Mutating a nanobody against holo-[acyl-carrier-protein] synthase

Target, holo-[acyl-carrier-protein] synthase from Bacillota: MYKIGVDMTTVSRIEKSSEKPNFLAHVFTQRELDAFYHRDKPKFASLAANFAAKEAFSKALGTGIRAFGFNDVEILRDELGAPYFNFYGKAAEIVSLGGYSAQVSLSHEGDTAIAMVLLEKTKNIINL

Starting binder, a nanobody of 112 residues: EVQLVESGGGLVQAGGSLRLSCVASGISISNHENAWYRQPPGNERDWVATIDGGTTIYADSVKGRFTVSRDNAKNTLYLQMNSLEPEDTATYYCWDKEEFIWGQGTLVTVSS

This is the structural model for those sequences.
């Protein structure tokens, strides 16, 4: 069984909001922030894509409304640049109890970042 | 300027009640997804409740005790907190998804 979520985020709106103290730290994990700085500037297109991925994950679960903290969902890049999830807290419980594997694809063009999340239920496990 | 301003926090004994307010200015929040988050001392900001249209959802730890609501005429988001416990001690923040903004926070301290 597959579930899909899609979300778009405005890059400049993320950048504008980052001007307020601690905005980025309350929306992104420290590892996300560490991964997406270049010469002491945030890579706002990448951060916007990560935010879209957090939202798309919520949509893929079928609630349409966020039911866990922003930092329960973390998106990083592997050595080939492909995005992948780490889950913590309530999000990790949902993924584990649901038996989900999560895939994510990101893109951005101009001022728009988009994420698509695919959840696959690969086995029927009550708890791991 | 678009702002969210929380108020209504304070010191309360366990079992007590408080109502928090979040007044929005510079925008209308009537068709927005809004949420309450809380940050316990020394911890990360945790989700508490979300309201979007006519739908509300709550974290398991507050379900049945907290109620989120919105008064569109006053452009204000509320959090009614009943049966407060010491573990509810935190700075409470309101969030507007469409504008990507947090309020400044209001401190709630629940003493045993």
């Amino acid at each position: 069984m597959y579930k899909i979520g899609v979300d778009m985020t405005t890059v400049s709106r993320i950048e504008k909001s980052s001007e307020k103290p601690n905005f980025l730290a309350h929306v992104f994990t420290q590892r996300e922030l560490d991964a997406f700085y270049h010469r002491d500037k945030p890579k706002f297109a990448s951060l916007a894509a990560n935010f879209a991925a957090k939202e798309a994950f919520s949509k893929a679960l079928g609630t349409g409304i966020r039911a866990f903290g922003f930092n329960d969902v973390e998106i990083l890049r592997d050595e080939l640049g492909a995005p992948y999830f780490n889950f913590y807290g309530k999000a990790a419980e949902i993924v584990s109890l649901g038996g989900y594997s999560a895939q994510v694809s990101l893109s951005h063009e101009g001022d728009t970042a988009i994420a698509m999340v695919l959840l696959e239920k690969t086995k029927n496990i009550i708890n791991l | 300027e678009v702002q969210l301003v929380e108020s209504g926090g304070g010191l309360v004994q366990a079992g007590g009640s408080l109502r928090l307010s979040c007044v929005a200015s510079g925008i209308s929040i009537s068709n927005h997804e809004n949420a309450w988050y809380r940050q316990p001392p020394g911890n990360e900001r945790d989700w508490v409740a979300t309201i979007d249209g006519g739908t509300t959802i709550y974290a398991d730890s507050v379900k049945g005790r907290f109620t989120v609501s919105r008064d569109n005429a006053k452009n204000t988001l509320y959090l009614q907190m009943n049966s407060l416990e010491p573990e509810d001690t935190a700075t409470y923040y309101c969030w507007d998804k469409e504008e990507f903004i947090w309020g400044q926070g209001t401190l709630v301290t629940v003493s045993s």

Residues are numbered sequentially along each chain, without an antibody numbering scheme. All structures and binding effects described here were computed, and none was measured.

The site on the target combined a hydrophobic helical surface (Ile14, Phe23, Phe51 and Phe70) with a loop running from Gly64 to Gly69. Its charged residues included Arg13, Glu55, Arg66 and Lys90. In the starting model, Trp95 and Phe100 of the binder's CDR3 and the framework's Trp102 lay against the helices. CDR2 gathered around target Ile65 in the loop, and the framework's Trp47 covered target Arg66 to Phe68. The starting binder served as the first running best.

Step 1. Glutamate 33 in CDR1 was changed to alanine, along with threonine 55 to isoleucine and isoleucine 57 to leucine in CDR2. Glu33 had sat near the like charge of target Glu55, while both CDR2 residues touched target Ile65, and Ile57 also reached target Ala67. The variant's predicted binding was judged far worse than that of the running best. It could not be placed reliably on the target, and the loss could not be assigned to any one mutation.

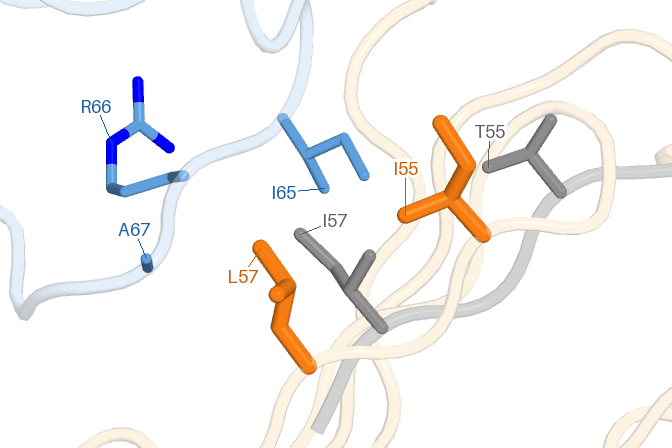
Isoleucine 57 to leucine and threonine 55 to isoleucine beside target Ile65, Arg66 and Ala67, with old side chains gray, new ones orange and target residues blue. These views use one predicted model apiece and draw its polar contacts as dashes; some don't hold up in repeat predictions, and the text doesn't count them.

Step 2. Isoleucine 57, resting against target Ile65 and Ala67, was shortened to valine. With this mutation, the binder was predicted to bind far more tightly, and it became the running best. Val57 kept both contacts, but the interface shifted elsewhere. Binder Glu33 traded its proximity to target Glu55 for a salt bridge with target Arg66, and binder Tyr37 met target Gly69 and hydrogen-bonded to the backbone of target Phe70. Binder Phe100 lost a backbone hydrogen bond to target Ser17. Removing one methyl group may have let the nanobody settle more comfortably against the loop.

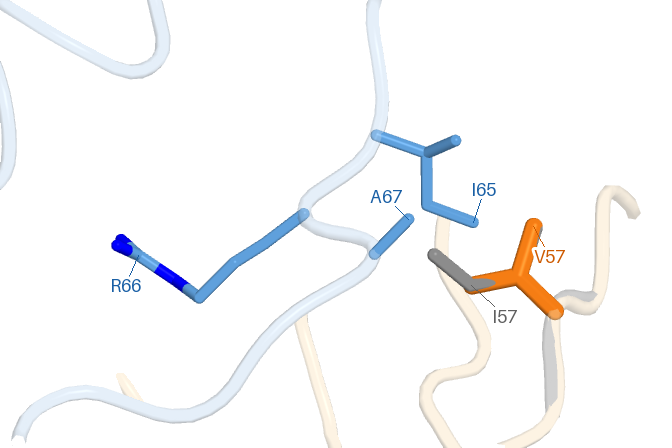
Isoleucine 57 to valine near target Ile65, Arg66 and Ala67, with the old binder laid onto the new pose.

Step 3. Isoleucine 51 to methionine was combined with tryptophan 95 to valine and phenylalanine 100 to methionine. Ile51, in CDR2, had only grazed target Ile65. In CDR3, Trp95 had lain against target Phe23 and Phe70, and Phe100 against target Arg13, Ile14, Phe23 and Phe51. The binder bearing these mutations greatly underperformed the running best in the prediction, and its position on the target was uncertain. Losing the broad tryptophan ring was a plausible cause, although this step could not isolate it.

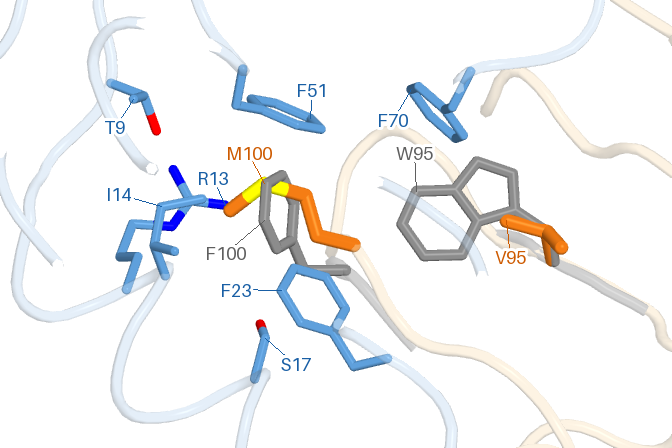
Phenylalanine 100 to methionine and tryptophan 95 to valine, with target residues including Ile14, Phe23, Phe51 and Phe70.

Step 4. Phenylalanine 100 to tyrosine added a hydroxyl to the ring lying among target Arg13, Ile14, Phe23 and Phe51. Predicted binding was essentially unaffected, and phenylalanine was retained. Tyr100 exchanged target Phe23 for Thr9 as a partner and made a backbone hydrogen bond to target Ser17, while binder Trp102 reached target Val27. The position apparently tolerated a polar tip on a largely hydrophobic side chain.

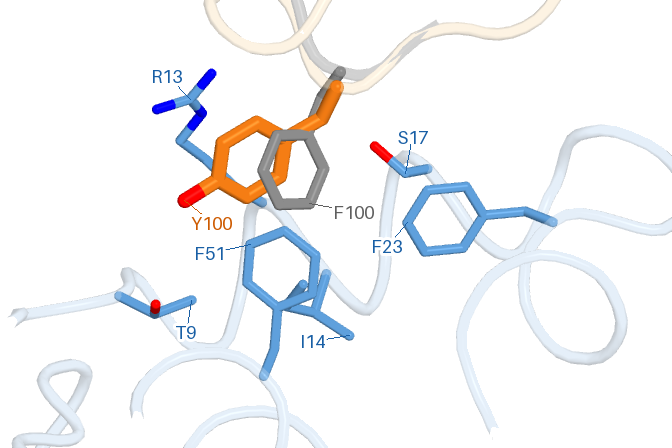
Phenylalanine 100 to tyrosine among target Thr9, Arg13, Ile14, Ser17, Phe23 and Phe51.

Step 5. Threonine 56 in CDR2, which only brushed target Ile65, was changed to phenylalanine. Compared with the running best, its computed binding was far worse. Phe56 found no lasting partner on the target. The salt bridge from binder Glu33 and the Tyr37 contacts gained in step 2 disappeared, although binder Phe100 recovered its bond to target Ser17. The bulky ring may have disturbed the seating of the binder indirectly.

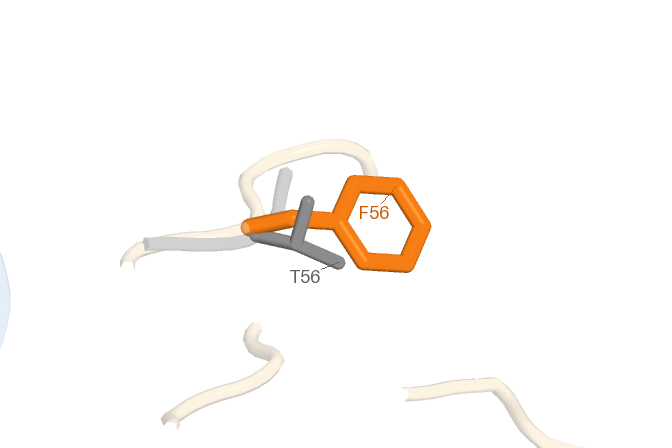
Threonine 56 to phenylalanine, with the old binder laid onto the new pose and no target residue close enough to draw.

Step 6. Threonine 50 in CDR2 was changed to tryptophan. The threonine had touched target Ile65 and hydrogen-bonded to the backbone of target Arg66. With tryptophan, the binder was expected to bind much less tightly, and no dependable arrangement of the complex emerged. A large ring probably could not fit where a small hydroxyl-bearing side chain had approached the target's main chain.

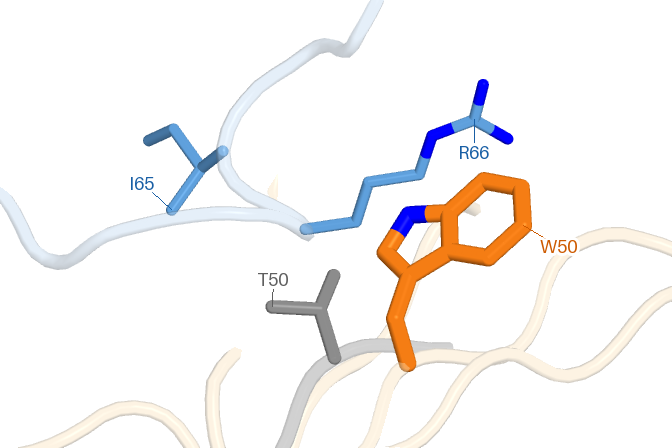
Threonine 50 to tryptophan beside target Ile65 and Arg66.

Step 7. Phenylalanine 100 to glutamate put a negative charge in place of the ring that touched target Arg13, Ile14, Phe23 and Phe51. This binder fell far short of the running best in predicted binding and could not be docked with confidence. Although Arg13 offered an opposite charge, burying a carboxylate among the hydrophobic residues was probably too costly.

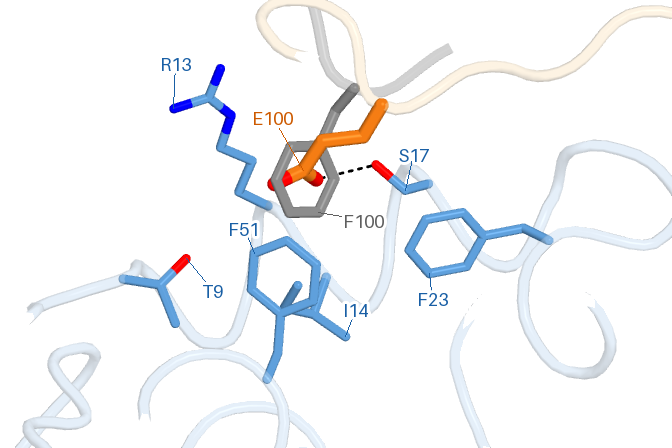
Phenylalanine 100 to glutamate, with target residues including Arg13, Ile14, Phe23 and Phe51.

Step 8. Phenylalanine 100, on the same helical patch, was next changed to aspartate. Predicted binding was greatly diminished, again without a trustworthy model of the complex. Aspartate carries glutamate's charge on a shorter side chain, so it would presumably have covered even less of the hydrophobic surface.

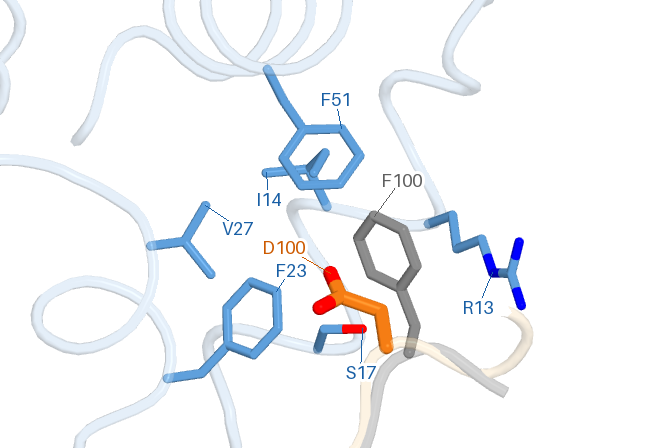
Phenylalanine 100 to aspartate, laid onto the earlier design's pose, near target Arg13, Ile14, Phe23, Val27 and Phe51.

Step 9. Phenylalanine 100 to asparagine offered the patch around target Ile14, Phe23 and Phe51 a neutral amide, similar in size to aspartate. The variant's computed binding was judged far worse than that of the running best, and its placement remained unresolved. Charge alone therefore seemed insufficient to explain steps 7 and 8, since a small, uncharged polar group also suited the patch poorly.

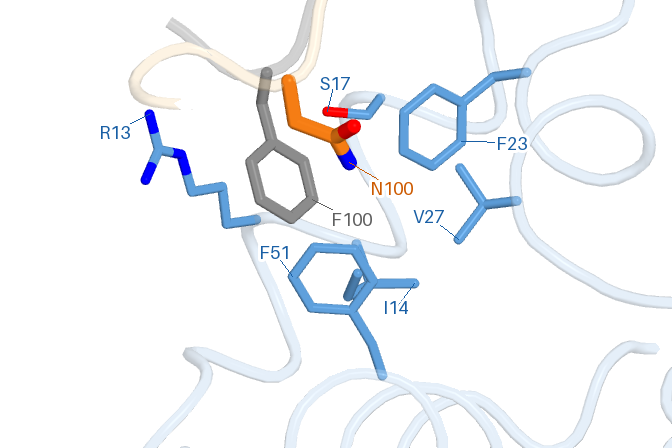
Phenylalanine 100 to asparagine, laid onto the earlier design's pose, near target Arg13, Ile14, Phe23, Val27 and Phe51.

Step 10. Lysine 97 in CDR3 was changed to tyrosine. The lysine had formed a salt bridge with target Glu55, while lying near the like charge of target Arg66. With tyrosine, the binder appeared in the prediction to bind less tightly, so lysine stayed. Tyr97 leaned against target Arg66 and Phe70, and binder Glu33 gained a hydrogen bond to the backbone of that arginine. These additions apparently did not repay the lost salt bridge.

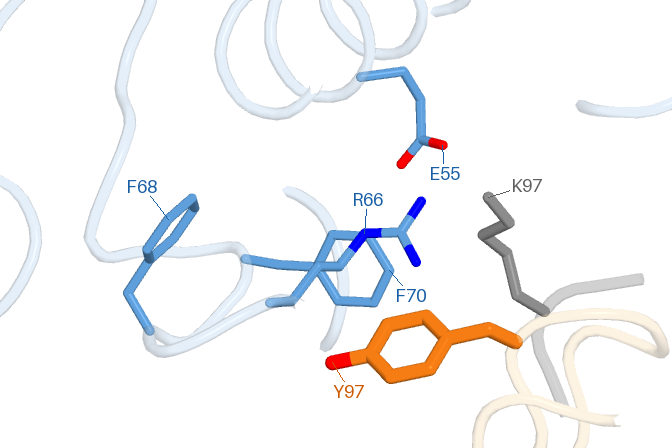
Lysine 97 to tyrosine among target Glu55, Arg66, Phe68 and Phe70.

Step 11. Phenylalanine 100, in contact with target Arg13, Ile14, Phe23 and Phe51, was changed to methionine, this time alone. The binder was predicted to outperform the running best and replaced it. Met100 kept all those partners and added a backbone hydrogen bond to target Ser17. Tyr100 had made that bond without benefit, so the fit of a flexible hydrophobic chain may have mattered more. The result also pointed to the other mutations, or the combination, as the cause of the loss in step 3.

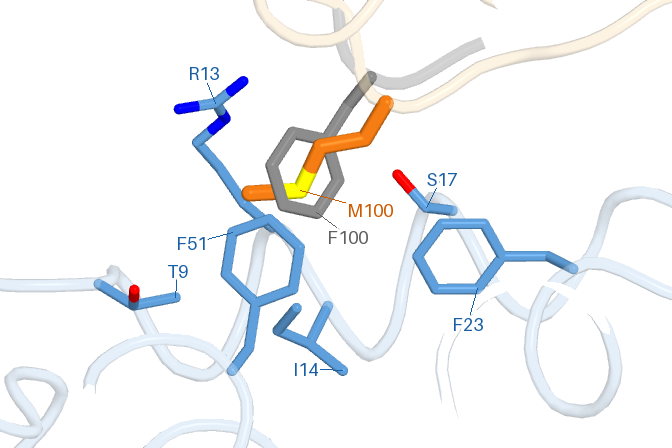
Phenylalanine 100 to methionine among target Thr9, Arg13, Ile14, Ser17, Phe23 and Phe51.

Step 12. Asparagine 31 to aspartate and histidine 32 to threonine in CDR1 were combined with glutamate 98 to arginine in CDR3. Neither CDR1 residue had touched the target consistently, and Glu98 had hydrogen-bonded through its backbone to target Arg13. Predicted binding was enhanced, and all three mutations entered the running best. Arg98 kept the backbone bond, and Asp31 and Thr32 still made no stable contact. In the binder's framework, Tyr37 and Trp102 gained contact with target Phe70, and Tyr93 with target His26. The mutated residues' own contacts did not explain the gain, and none could be credited individually.

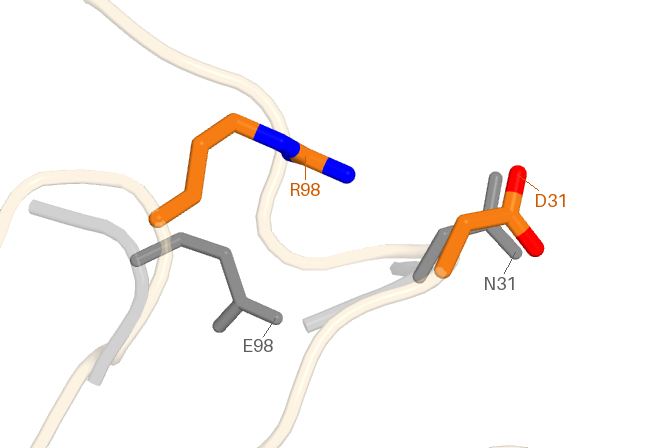
Glutamate 98 to arginine and asparagine 31 to aspartate, with no target residue close enough to draw.

Step 13. Aspartate 52 to glutamate and threonine 56 to glutamine in CDR2 accompanied lysine 97 to leucine. Asp52 had rested on target Ile65, Thr56 had skimmed it, and Lys97 had paired with target Glu55. Against the running best, predicted binding was judged worse. The CDR2 contacts were unchanged, but Leu97 made only glancing contact with target Arg13, Phe51 and Glu55. As in step 10, the missing salt bridge was the likeliest explanation, though the CDR2 mutations may have contributed.

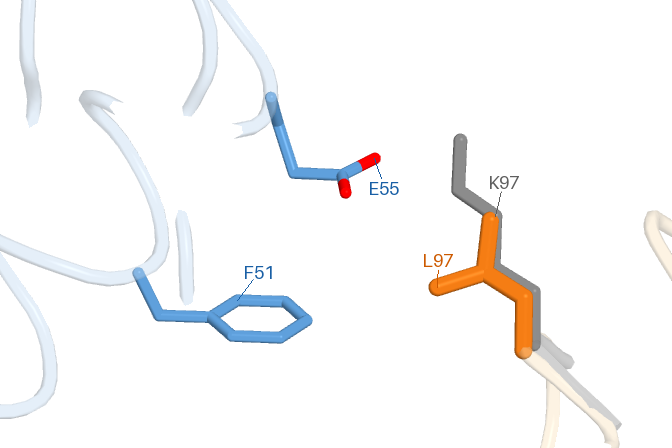
Lysine 97 to leucine near target Phe51 and Glu55.

Step 14. Valine 57, against target Ile65 and Ala67, was returned to isoleucine. With this reversal, the binder was predicted to bind less tightly, and valine was kept. Ile57 touched the same residues, so the contacts did not account for the difference. Together with step 2, the result suggested that the smaller side chain fitted this part of the loop better.

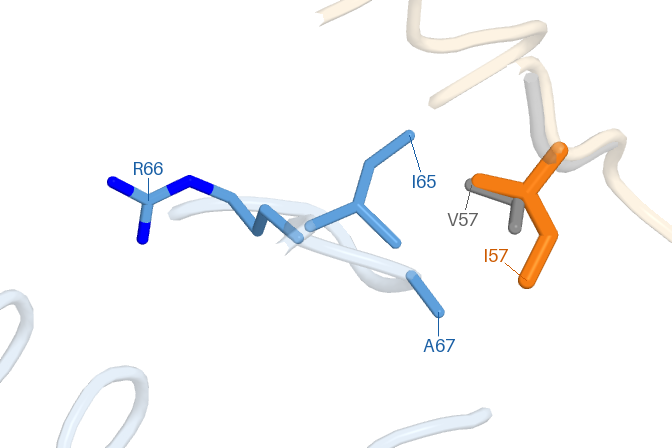
Valine 57 to isoleucine beside target Ile65, Arg66 and Ala67.

Step 15. Glutamate 33, which lay against target Arg66 and formed a salt bridge with it, was changed to lysine. The resulting binder greatly underperformed the running best in the calculation, which gave it no reliable position on the target. Reversing the charge probably turned an attraction to Arg66 into a repulsion.

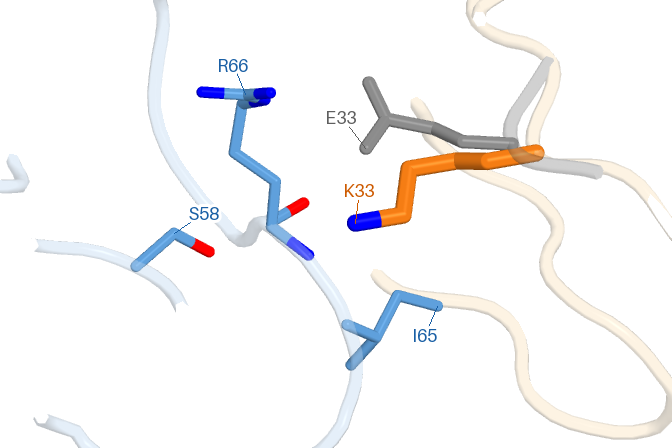
Glutamate 33 to lysine, laid onto the earlier design's pose, near target Ser58, Ile65 and Arg66.

Step 16. Aspartate 52, in contact with target Ile65, was changed to tryptophan. Predicted binding was diminished, and the mutation was dropped. Trp52 still touched Ile65, and binder Val2 gained a backbone hydrogen bond to target Lys20. The contacts offered no clear reason for the loss, but the larger side chain had found no additional partner.

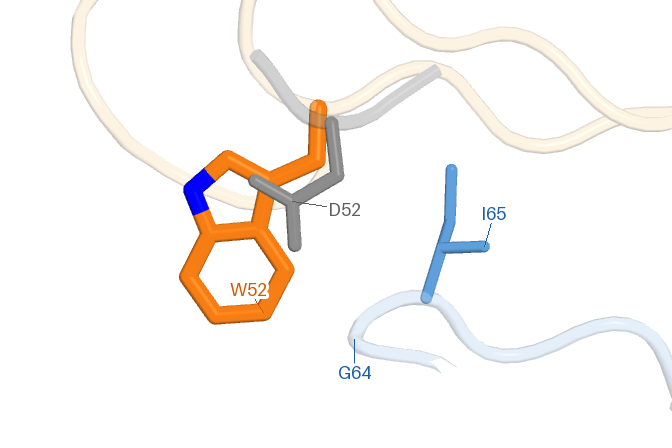
Aspartate 52 to tryptophan beside target Gly64 and Ile65.

Step 17. Threonine 50 to glutamine, threonine 55 to valine and tryptophan 95 to isoleucine were made together. Both threonines had touched target Ile65, Thr50 had also bonded to the backbone of target Arg66, and Trp95 had lain against target Phe23 and Phe70. The variant's computed binding was far worse than that of the running best, and no convincing complex was obtained. Each position had been altered in an earlier variant that fared as poorly, so the cause could not be singled out.

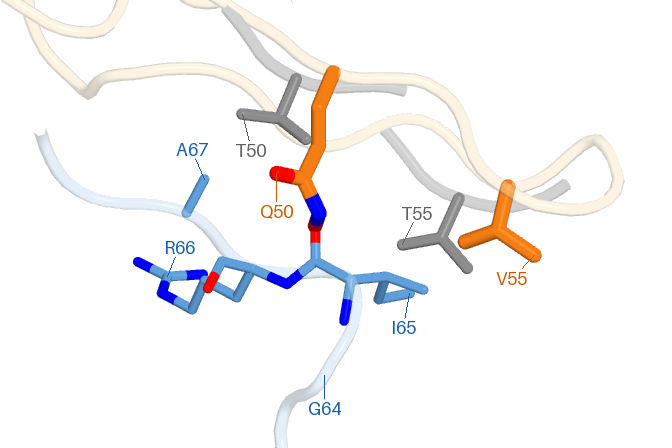
Threonine 50 to glutamine and threonine 55 to valine beside target Gly64, Ile65, Arg66 and Ala67.

The best design overall was that of step 12, carrying Asp31, Thr32, Val57, Arg98 and Met100. Its interface was modelled with confidence, and it was predicted to bind far better than the starting nanobody.

Final binder: EVQLVESGGGLVQAGGSLRLSCVASGISISDTENAWYRQPPGNERDWVATIDGGTTVYADSVKGRFTVSRDNAKNTLYLQMNSLEPEDTATYYCWDKREMIWGQGTLVTVSS

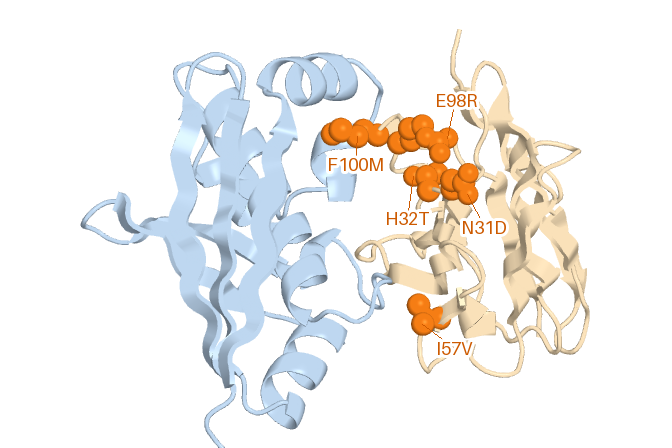
The final complex, with the target pale blue, the binder pale orange and the side chains that differ from the start shown as orange spheres.

On the target's helices, the predictions favored a sizeable, mostly hydrophobic side chain at binder position 100, against target Ile14, Phe23 and Phe51. Methionine did best, phenylalanine and tyrosine served, and glutamate, aspartate and asparagine were residues to avoid. Binder Trp95 and Trp102 covered target Phe23 and Phe70, although the need for Trp95 was tested only alongside other mutations.

Along the target's loop, the predictions favored compact side chains around Ile65: valine at binder position 57, and threonine at 50, where it bonded to the backbone of target Arg66. Large aromatic residues at binder positions 50, 52 and 56 were all disfavored.

Between these regions, the predictions favored complementary charges, with binder Glu33 facing target Arg66 and binder Lys97 facing target Glu55. Reversing the first charge or removing the second went with weaker predicted binding.